The target was a bacterial nucleoside 2-deoxyribosyltransferase.

Target sequence: MKKRIFIAGIIQGSKVGKSIHSQDYRERLKKTLAEYFLDWEIYCPVTNHPNSVEYTDEEATKTFLYHVDLVKHSGLVVAYLPEASMGTAIEMWEAYKSGVPVWTITPMKENWVVRITSQRIFGSIEELEDYLAAGGRING

Starting minibinder sequence: QPYDRRRFRRFLALARNYFRNGYDTALLKERLEIVFSDNPAVQAYLDEIDGDLTEDDFDILAEKI

Structure prediction before any mutation:
């Protein structure tokens, strides 16, 4: 197992054009995960590809496939899914197929993709934080 | 989430243990910067460190959290 946490999360989601969701959740997740997984690599697609919404189709394809490969060789995927996101769902599925645990932060606890792929489902980042503070860990 | 000094003291103790066990000090400093990103006194101190972390740095960090 590679000691990597892959942060999968909505960039565009249901927004149209080149609009994106707020990315401040990524900073909060990185701080929390760094605290409880001190010696793990924390990979965030936005940090590594800050201008990805402006990528050409070729650039986007290479980046997407690269991220799928990272997910498949990670130790944990943390998915931030406040609403449906096709890119995040694919990353969650690829993690699931590869035996990589997925922790999902979402209000959509009834969604089949979420229920099938997620080892743990949290209603908010605060719930994840509380779980970790209480001694929560991967595979429990 | 409200500032919790006990939580951050726990993390600092964990980080000191990694330091004592020979964990890469540059990576450890980066981790401290991330975890304490909302603490200006800690950030200012980390920015002033010239070179590698030392054991004394952990004592000083403990006073700033």
């Amino acid at each position: 197992m590679k000691k990597r946490i892959f942060i999968a999360g909505i960039i565009q989601g249901s927004k149209v054009g080149k609009s994106i969701h707020s990315q401040d959740y990524r900073e909060r997740l990185k701080k929390t995960l760094a605290e409880y997984f001190l010696d793990w690599e924390i990979y965030c697609p936005v940090t590594n590809h800050p201008n990805s919404v402006e990528y050409t189709d070729e650039e986007a394809t290479k980046t997407f496939l690269y991220h799928v490969d990272l997910v498949k060789h990670s130790g944990l995927v943390v998915a931030y899914l406040p609403e449906a996101s096709m890119g995040t769902a694919i990353e969650m599925w690829e993690a699931y197929k590869s035996g990589v645990p997925v922790w999902t932060i979402t209000p959509m606890k009834e969604n089949w993709v979420v229920r099938i792929t997620s080892q743990r489902i949290f209603g908010s980042i605060e719930e994840l934080e509380d779980y970790l503070a209480a001694g929560g860990r991967i595979n429990g | 989430q409200p500032y919790d000094r006990r939580r951050f003291r726990r993390f600092l103790a964990l980080a000191r243990n990694y330091f004592r066990n020979g964990y890469d000090t540059a990576l450890l400093k980066e981790r401290l910067e991330i975890v304490f990103s909302d603490n200006p006194a800690v950030q200012a101190y980390l920015d002033e460190i010239d070179g590698d972390l030392t054991e004394d740095d952990f004592d000083i960090l403990a006073e700033k959290i």

All structures and binding effects described here were computed rather than measured.

## Round 1: F11M

In simulations of the complex, the F11M variant was predicted to bind far less favorably than the starting design. F11, on the binder's first helix, had rested against target E35 and L38, and with methionine there, no reliable binding arrangement emerged. Methionine is hydrophobic but flexible, and probably could not reproduce the broad, rigid face of the ring. The starting sequence remained the working design.

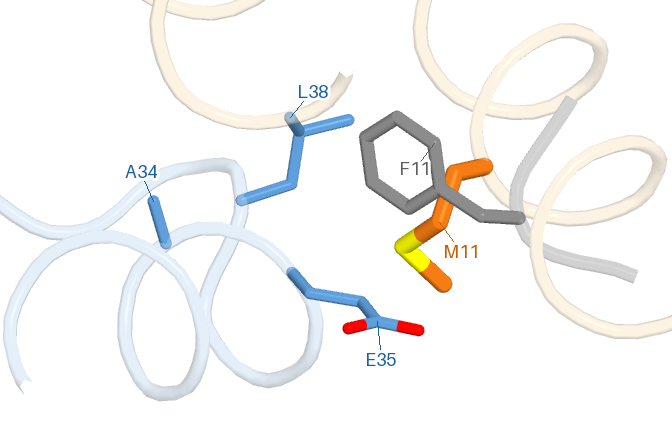
F11M is shown with the old side chain in gray, the new one in orange, and target A34, E35 and L38 in blue. These views use one predicted model apiece and draw its polar contacts as dashes; the text goes by what most predictions agree on, which may be fewer bonds.

## Round 2: L14N/R31K

The sequence containing L14N/R31K was predicted to bind the target more tightly. On helix 1, L14 had lain against target L38, which N14 only grazed. On helix 2, binder K31 kept the arginine's contact with target A34 and its hydrogen bonds to the backbone of L38 and W40, but gave up its packing against L38. Binder I34 also reached target K30.

Reduced packing around L38 did not readily explain a gain, and neither mutation could be credited alone. Both entered the working design.

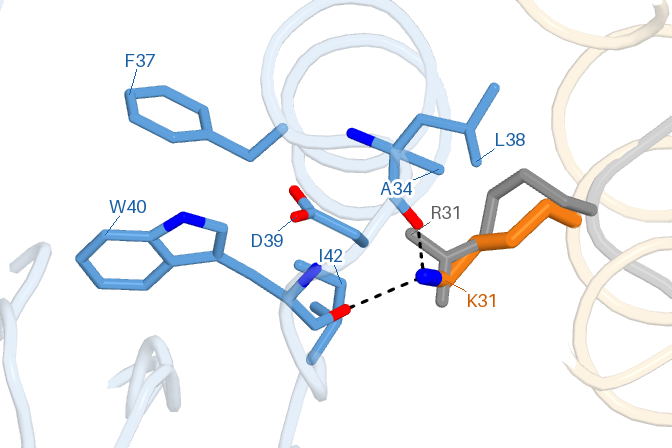
R31K is shown with target A34, F37, L38, D39, W40 and I42.

## Round 3: F11V

For F11V, the direction of predicted binding was steeply downward. Where phenylalanine had covered target E35 and L38, valine left the binder without a dependable placement. A short, branched side chain presumably could not span the same surface, so hydrophobicity alone again seemed insufficient. F11 was retained.

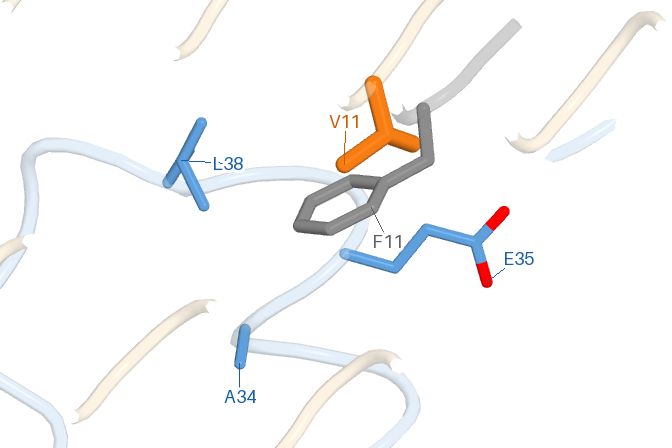
F11V is shown beside target A34, E35 and L38.

## Round 4: Y18N/Y23E

It seemed that Y18N/Y23E left computed affinity far lower. Binder Y18 on helix 1 and Y23 in the following loop had both leaned on target L38 and D39, and the variant had no well-defined complex. Losing both rings may have removed too much packing surface, while glutamate may have been repelled by D39. These effects could not be separated, and the pair was discarded.

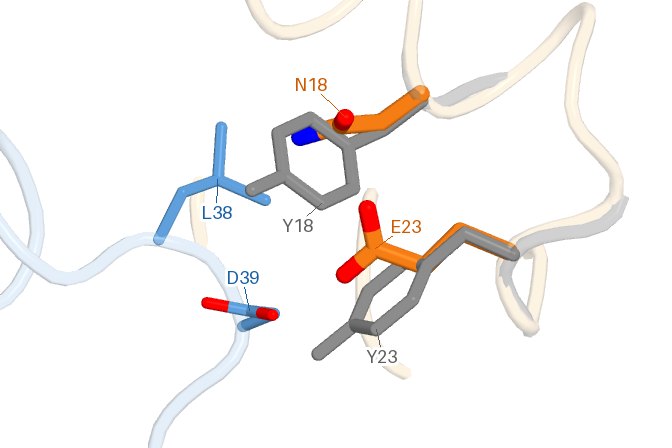
Y18N/Y23E is laid onto the earlier design's pose, next to target L38 and D39.

## Round 5: Y18V/Y23K

Introducing Y18V/Y23K brought a decline in predicted binding. V18 still met target L38 but no longer reached D39. Binder K23 lost the tyrosine's contacts with both and sat near target K3, where like charges probably repelled.

Elsewhere, binder L27 met target D39, and binder K31 gained packing against target L38 and a hydrogen bond to the F37 backbone, while binder L28 left L38. The additions evidently did not offset the losses, and the working design was unchanged.

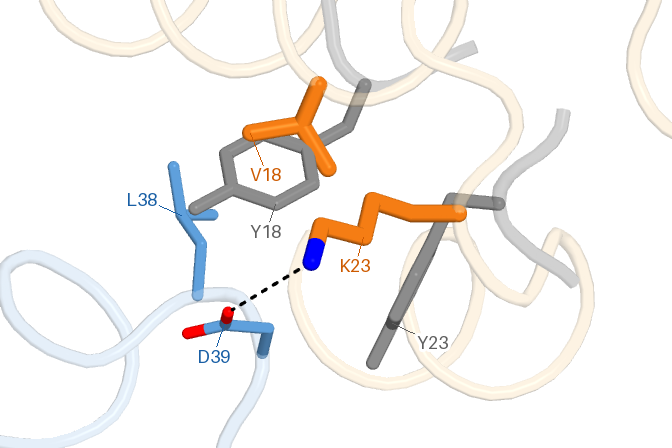
Y18V/Y23K is shown with target L38 and D39.

## Round 6: F11Q

Under F11Q, computed affinity went down sharply. No credible complex replaced the one in which F11 had pressed against target E35 and L38. Glutamine can form hydrogen bonds, but its polar amide was probably a poor partner for leucine and the aliphatic stem of glutamate. Like methionine and valine, it also lacked the ring. The mutation was dropped.

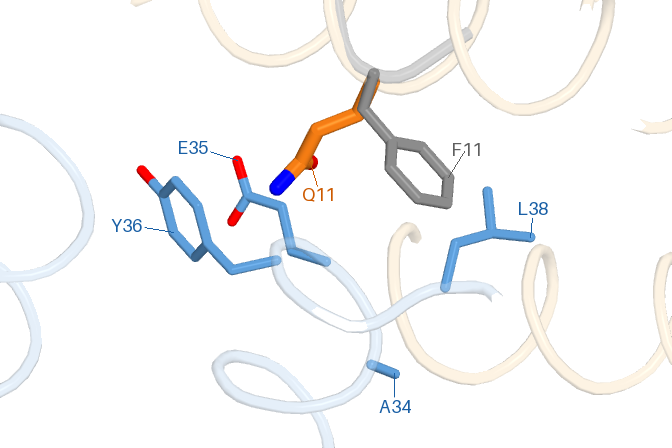
F11Q is superimposed on the earlier design's pose, with target A34, E35, Y36 and L38.

## Round 7: D38Q

In simulations, the D38Q variant was predicted to bind less favorably than the working design. Binder D38, in a loop, had formed a salt bridge with target K31, and glutamine replaced it with a hydrogen bond to the same lysine. Because the partners stayed in contact, the comparison suggested that the negative charge itself was useful. D38 was kept.

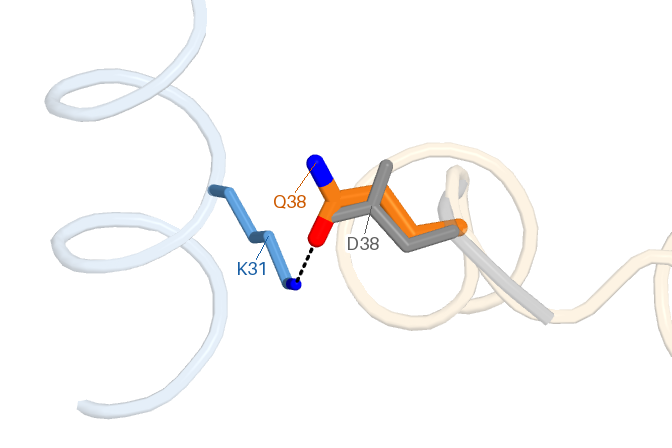
D38Q is shown beside target K31.

## Round 8: A15M/Y23H

The sequence containing A15M/Y23H was modelled as binding much more loosely. On helix 1, M15 made full contact with target L38, which alanine had only brushed. H23 kept the tyrosine's contact with target D39 but lost L38, as did binder L28. Binder L27 gained target D39, and binder K31 reached target I42 and hydrogen-bonded to the F37 backbone.

The long methionine may have crowded its neighbors, or histidine may have replaced tyrosine poorly, but the contacts did not explain so large a loss. Neither mutation was kept.

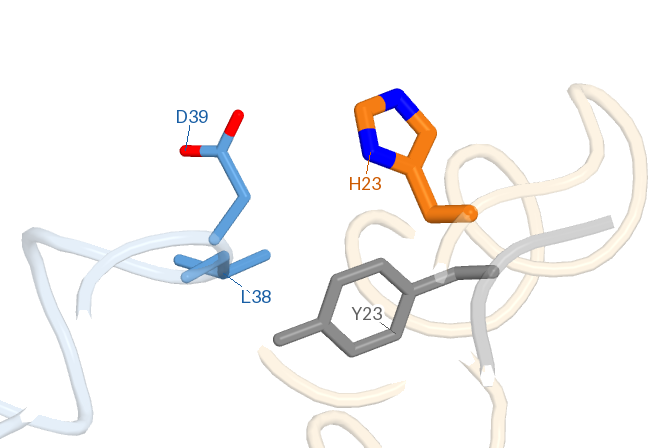
Y23H is shown with target L38 and D39.

## Round 9: F11V/L28Y

With F11V/L28Y, expected binding moved strongly downward. F11 and the helix 2 residue L28 had both touched target L38, and the variant could not be placed with any certainty. F11V alone had done the same in round 3, so the result showed only that a ring at position 28 did not rescue it. The working design stood.

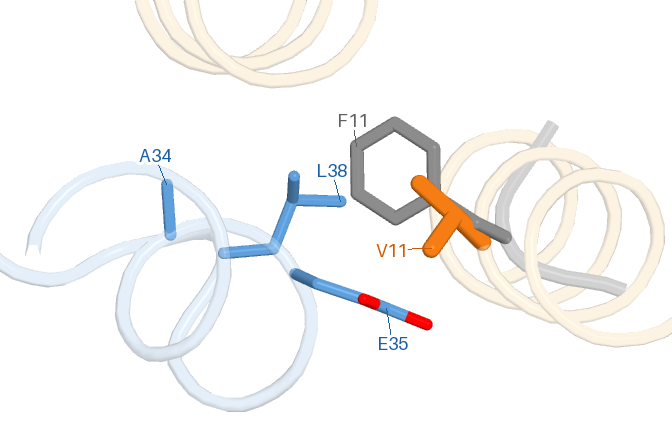
The F11V mutation of this pair is shown with target A34, E35 and L38.

## Round 10: Y18A/K31R

Y18A/K31R appeared to leave predicted affinity much lower, and no convincing complex was found. Alanine removed the ring that had met target L38 and D39, while arginine replaced the lysine that had hydrogen-bonded to the target backbone. Arginine had made those same bonds in the starting design, which made Y18A the likelier cause, although it was not tested alone. Both were set aside.

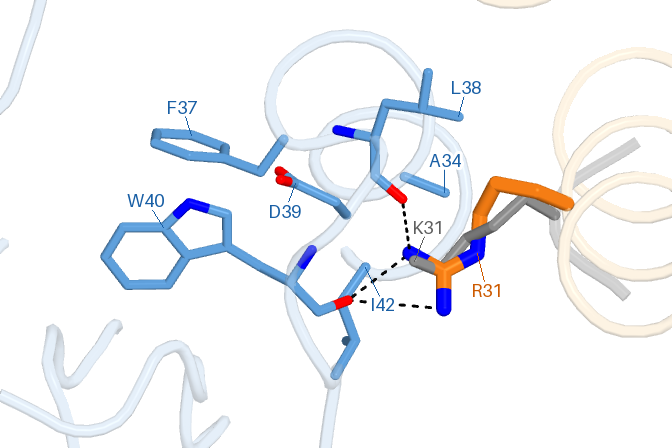
Binder K31R is shown among target A34, F37, L38, D39, W40 and I42.

## Round 11: F11L/V35T

Introducing F11L/V35T gave a large decline in modelled binding. The binder's position became uncertain, whereas F11 had previously met target E35 and L38, and V35, on helix 2, had met target A34 and E35. Threonine resembles valine in shape but exchanges a methyl for a hydroxyl, which is costly to bury. That polarity, the missing ring or both could have been responsible, and the pair was rejected.

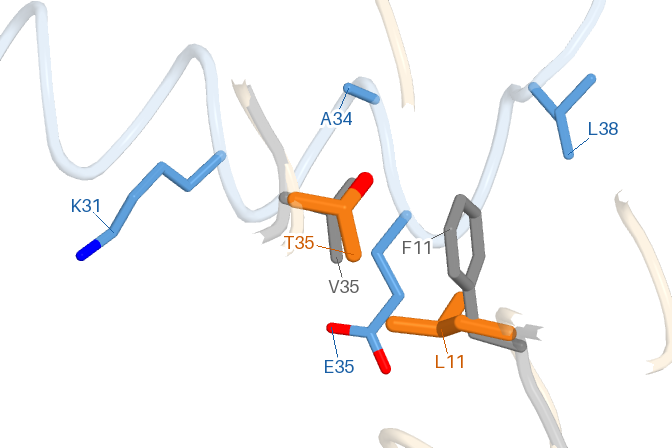
F11L/V35T is laid onto the earlier design's pose, with target K31, A34, E35 and L38.

## Round 12: K31V

Under K31V, predicted affinity fell steeply. Binder K31 had lain along target A34 and donated hydrogen bonds to the backbone of L38 and W40, and the valine variant had no clear docking position. Loops often expose backbone carbonyls to a long donor such as lysine or arginine. Valine has neither the reach nor a side-chain donor, which probably explained the loss. Lysine stayed.

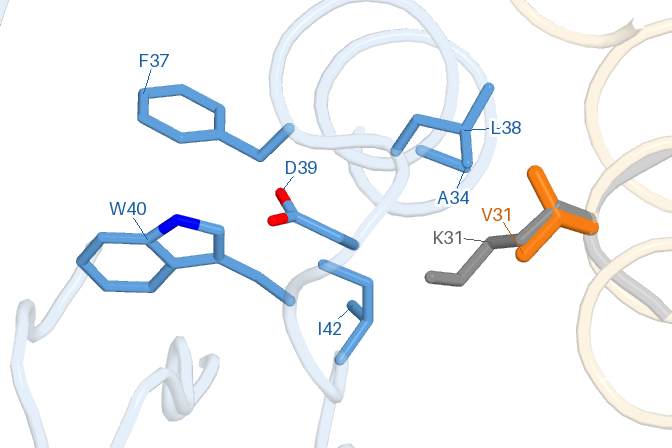
Binder K31V is superimposed on the earlier design's pose, near target A34, L38, W40 and their neighbors.

## Round 13: Y18N/V35Y

In simulations, the Y18N/V35Y variant was predicted to bind far less favorably than the working design, and its geometry on the target was unresolved. Asparagine offered less surface to target L38 and D39 than Y18 had, while tyrosine may have been too large for the place V35 occupied against target A34 and E35. Either could have disrupted the fit, and neither was carried forward.

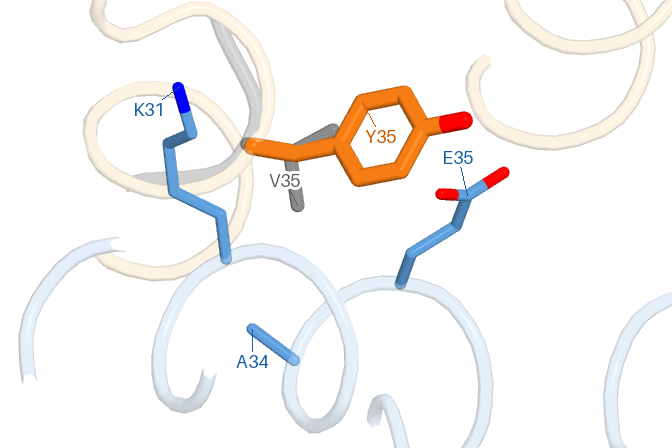
V35Y is laid onto the earlier design's pose, beside target K31, A34 and E35.

## Round 14: A15V

The sequence containing A15V was computed to bind more tightly. Valine turned alanine's marginal contact with target L38 into close packing. Binder L27 also settled against target D39 and W40, and binder K31 against L38, although binder L28 lost touch with that leucine.

A small increase in hydrophobic volume probably filled a gap. Methionine had also reached L38 in round 8, but it was longer and came with a second mutation. A15V joined the working design.

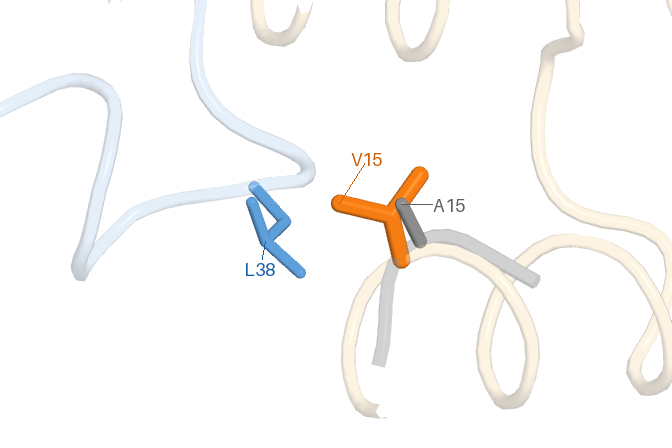
A15V is shown next to target L38.

## Round 15: E33R

For E33R, the predicted direction of binding was downward. Neither glutamate nor arginine at this helix 2 position made a persistent contact with the target, so the contacts offered no explanation. The charge reversal might have altered the binder's own stability or its longer-range electrostatics. E33 was retained.

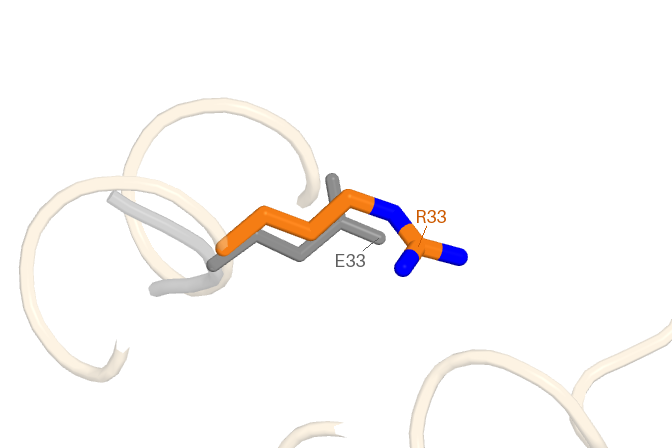
E33R is shown with no target residue close enough to be drawn.

## Round 16: F8M/E55D

It seemed that F8M/E55D left computed affinity higher. On helix 1, F8 had made no lasting contact with the target, and M8 only skimmed target E35. Position 55, on helix 4, had no regular target partner before or after. So small a change in contacts did not account for the gain or show which mutation mattered. Both were added to the working design.

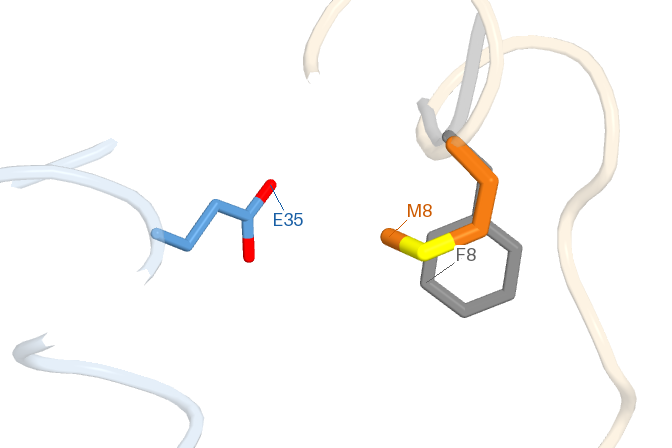
F8M is shown with target E35.

## Round 17: L27F/V35H

Introducing L27F/V35H produced a large decline in predicted binding. On helix 2, F27 touched target L38 and D39 where leucine had touched D39 and W40, and H35 kept target E35 but lost A34.

The whole binder shifted. Its Y18 lost target D39, and its K31 no longer rested on target A34 or L38. Binder R10 gained a salt bridge with target D130, but binder R7 was brought against the like-charged target K31. One or both larger side chains probably pushed the surfaces out of register, and the pair was discarded.

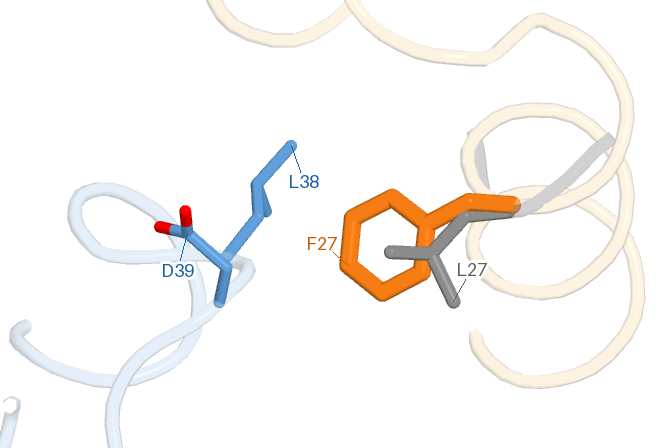
L27F is shown with target L38 and D39, with the old binder laid onto the new pose.

## Round 18: Y23I

Under Y23I, predicted affinity held about steady. By this stage binder Y23 rested only against target D39, and isoleucine preserved that contact. In this background, the position apparently needed neither an aromatic ring nor a hydroxyl. With no clear gain, the working design kept tyrosine.

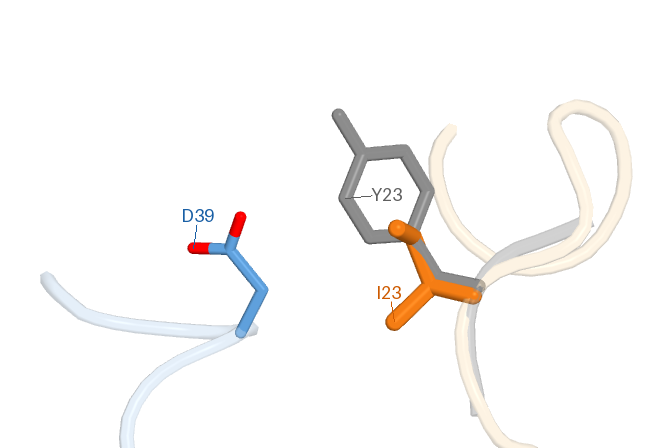
Y23I is shown beside target D39.

## The final design

The best design was the one from round 16, which carried F8M/L14N/A15V/R31K/E55D. It was predicted to bind far better than the starting design, and its interface was modelled with confidence.

Final sequence: QPYDRRRMRRFLANVRNYFRNGYDTALLKEKLEIVFSDNPAVQAYLDEIDGDLTDDDFDILAEKI

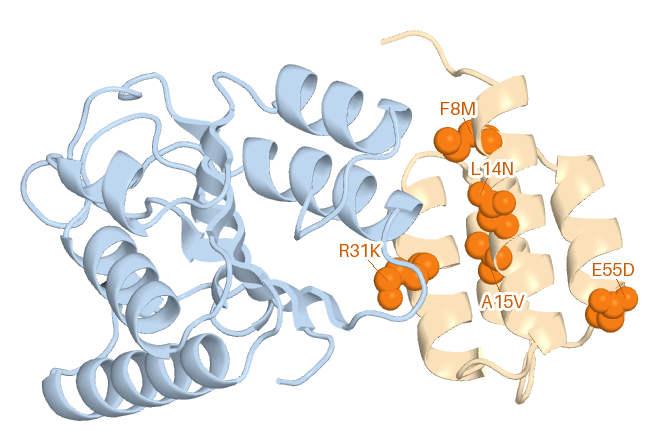
The final complex is shown with the target in pale blue, the binder in pale orange, and the side chains that differ from the start as orange spheres.

## What the target wanted from a binder

The predictions favored a hydrophobic enclosure for target L38, formed in the final model by binder F11, V15, Y18, K31 and L28, which was back in contact. Phenylalanine was strongly preferred at position 11, and valine surpassed alanine at 15. Y18 appeared worth keeping, although it was only ever changed alongside another residue. Binder L27 lay against target D39 and W40, while position 23 accepted either tyrosine or isoleucine against D39.

The favored polar groups were a long hydrogen-bond donor at binder position 31, reaching the target backbone at L38 and W40, and an acid at binder position 38, facing target K31. In the final model, binder S37 also hydrogen-bonded to that lysine, and binder R7 formed a salt bridge with target E35. The aliphatic I34 and V35 of the binder covered the target helix around A34.

The predictions argued against removing the ring at binder position 11, placing a short nonpolar residue at 31, neutralizing 38 or reversing the charge at 33. Less certainly, since the evidence came from paired mutations, they also disfavored charged residues at 23, added bulk at 27, and large or polar side chains at 35.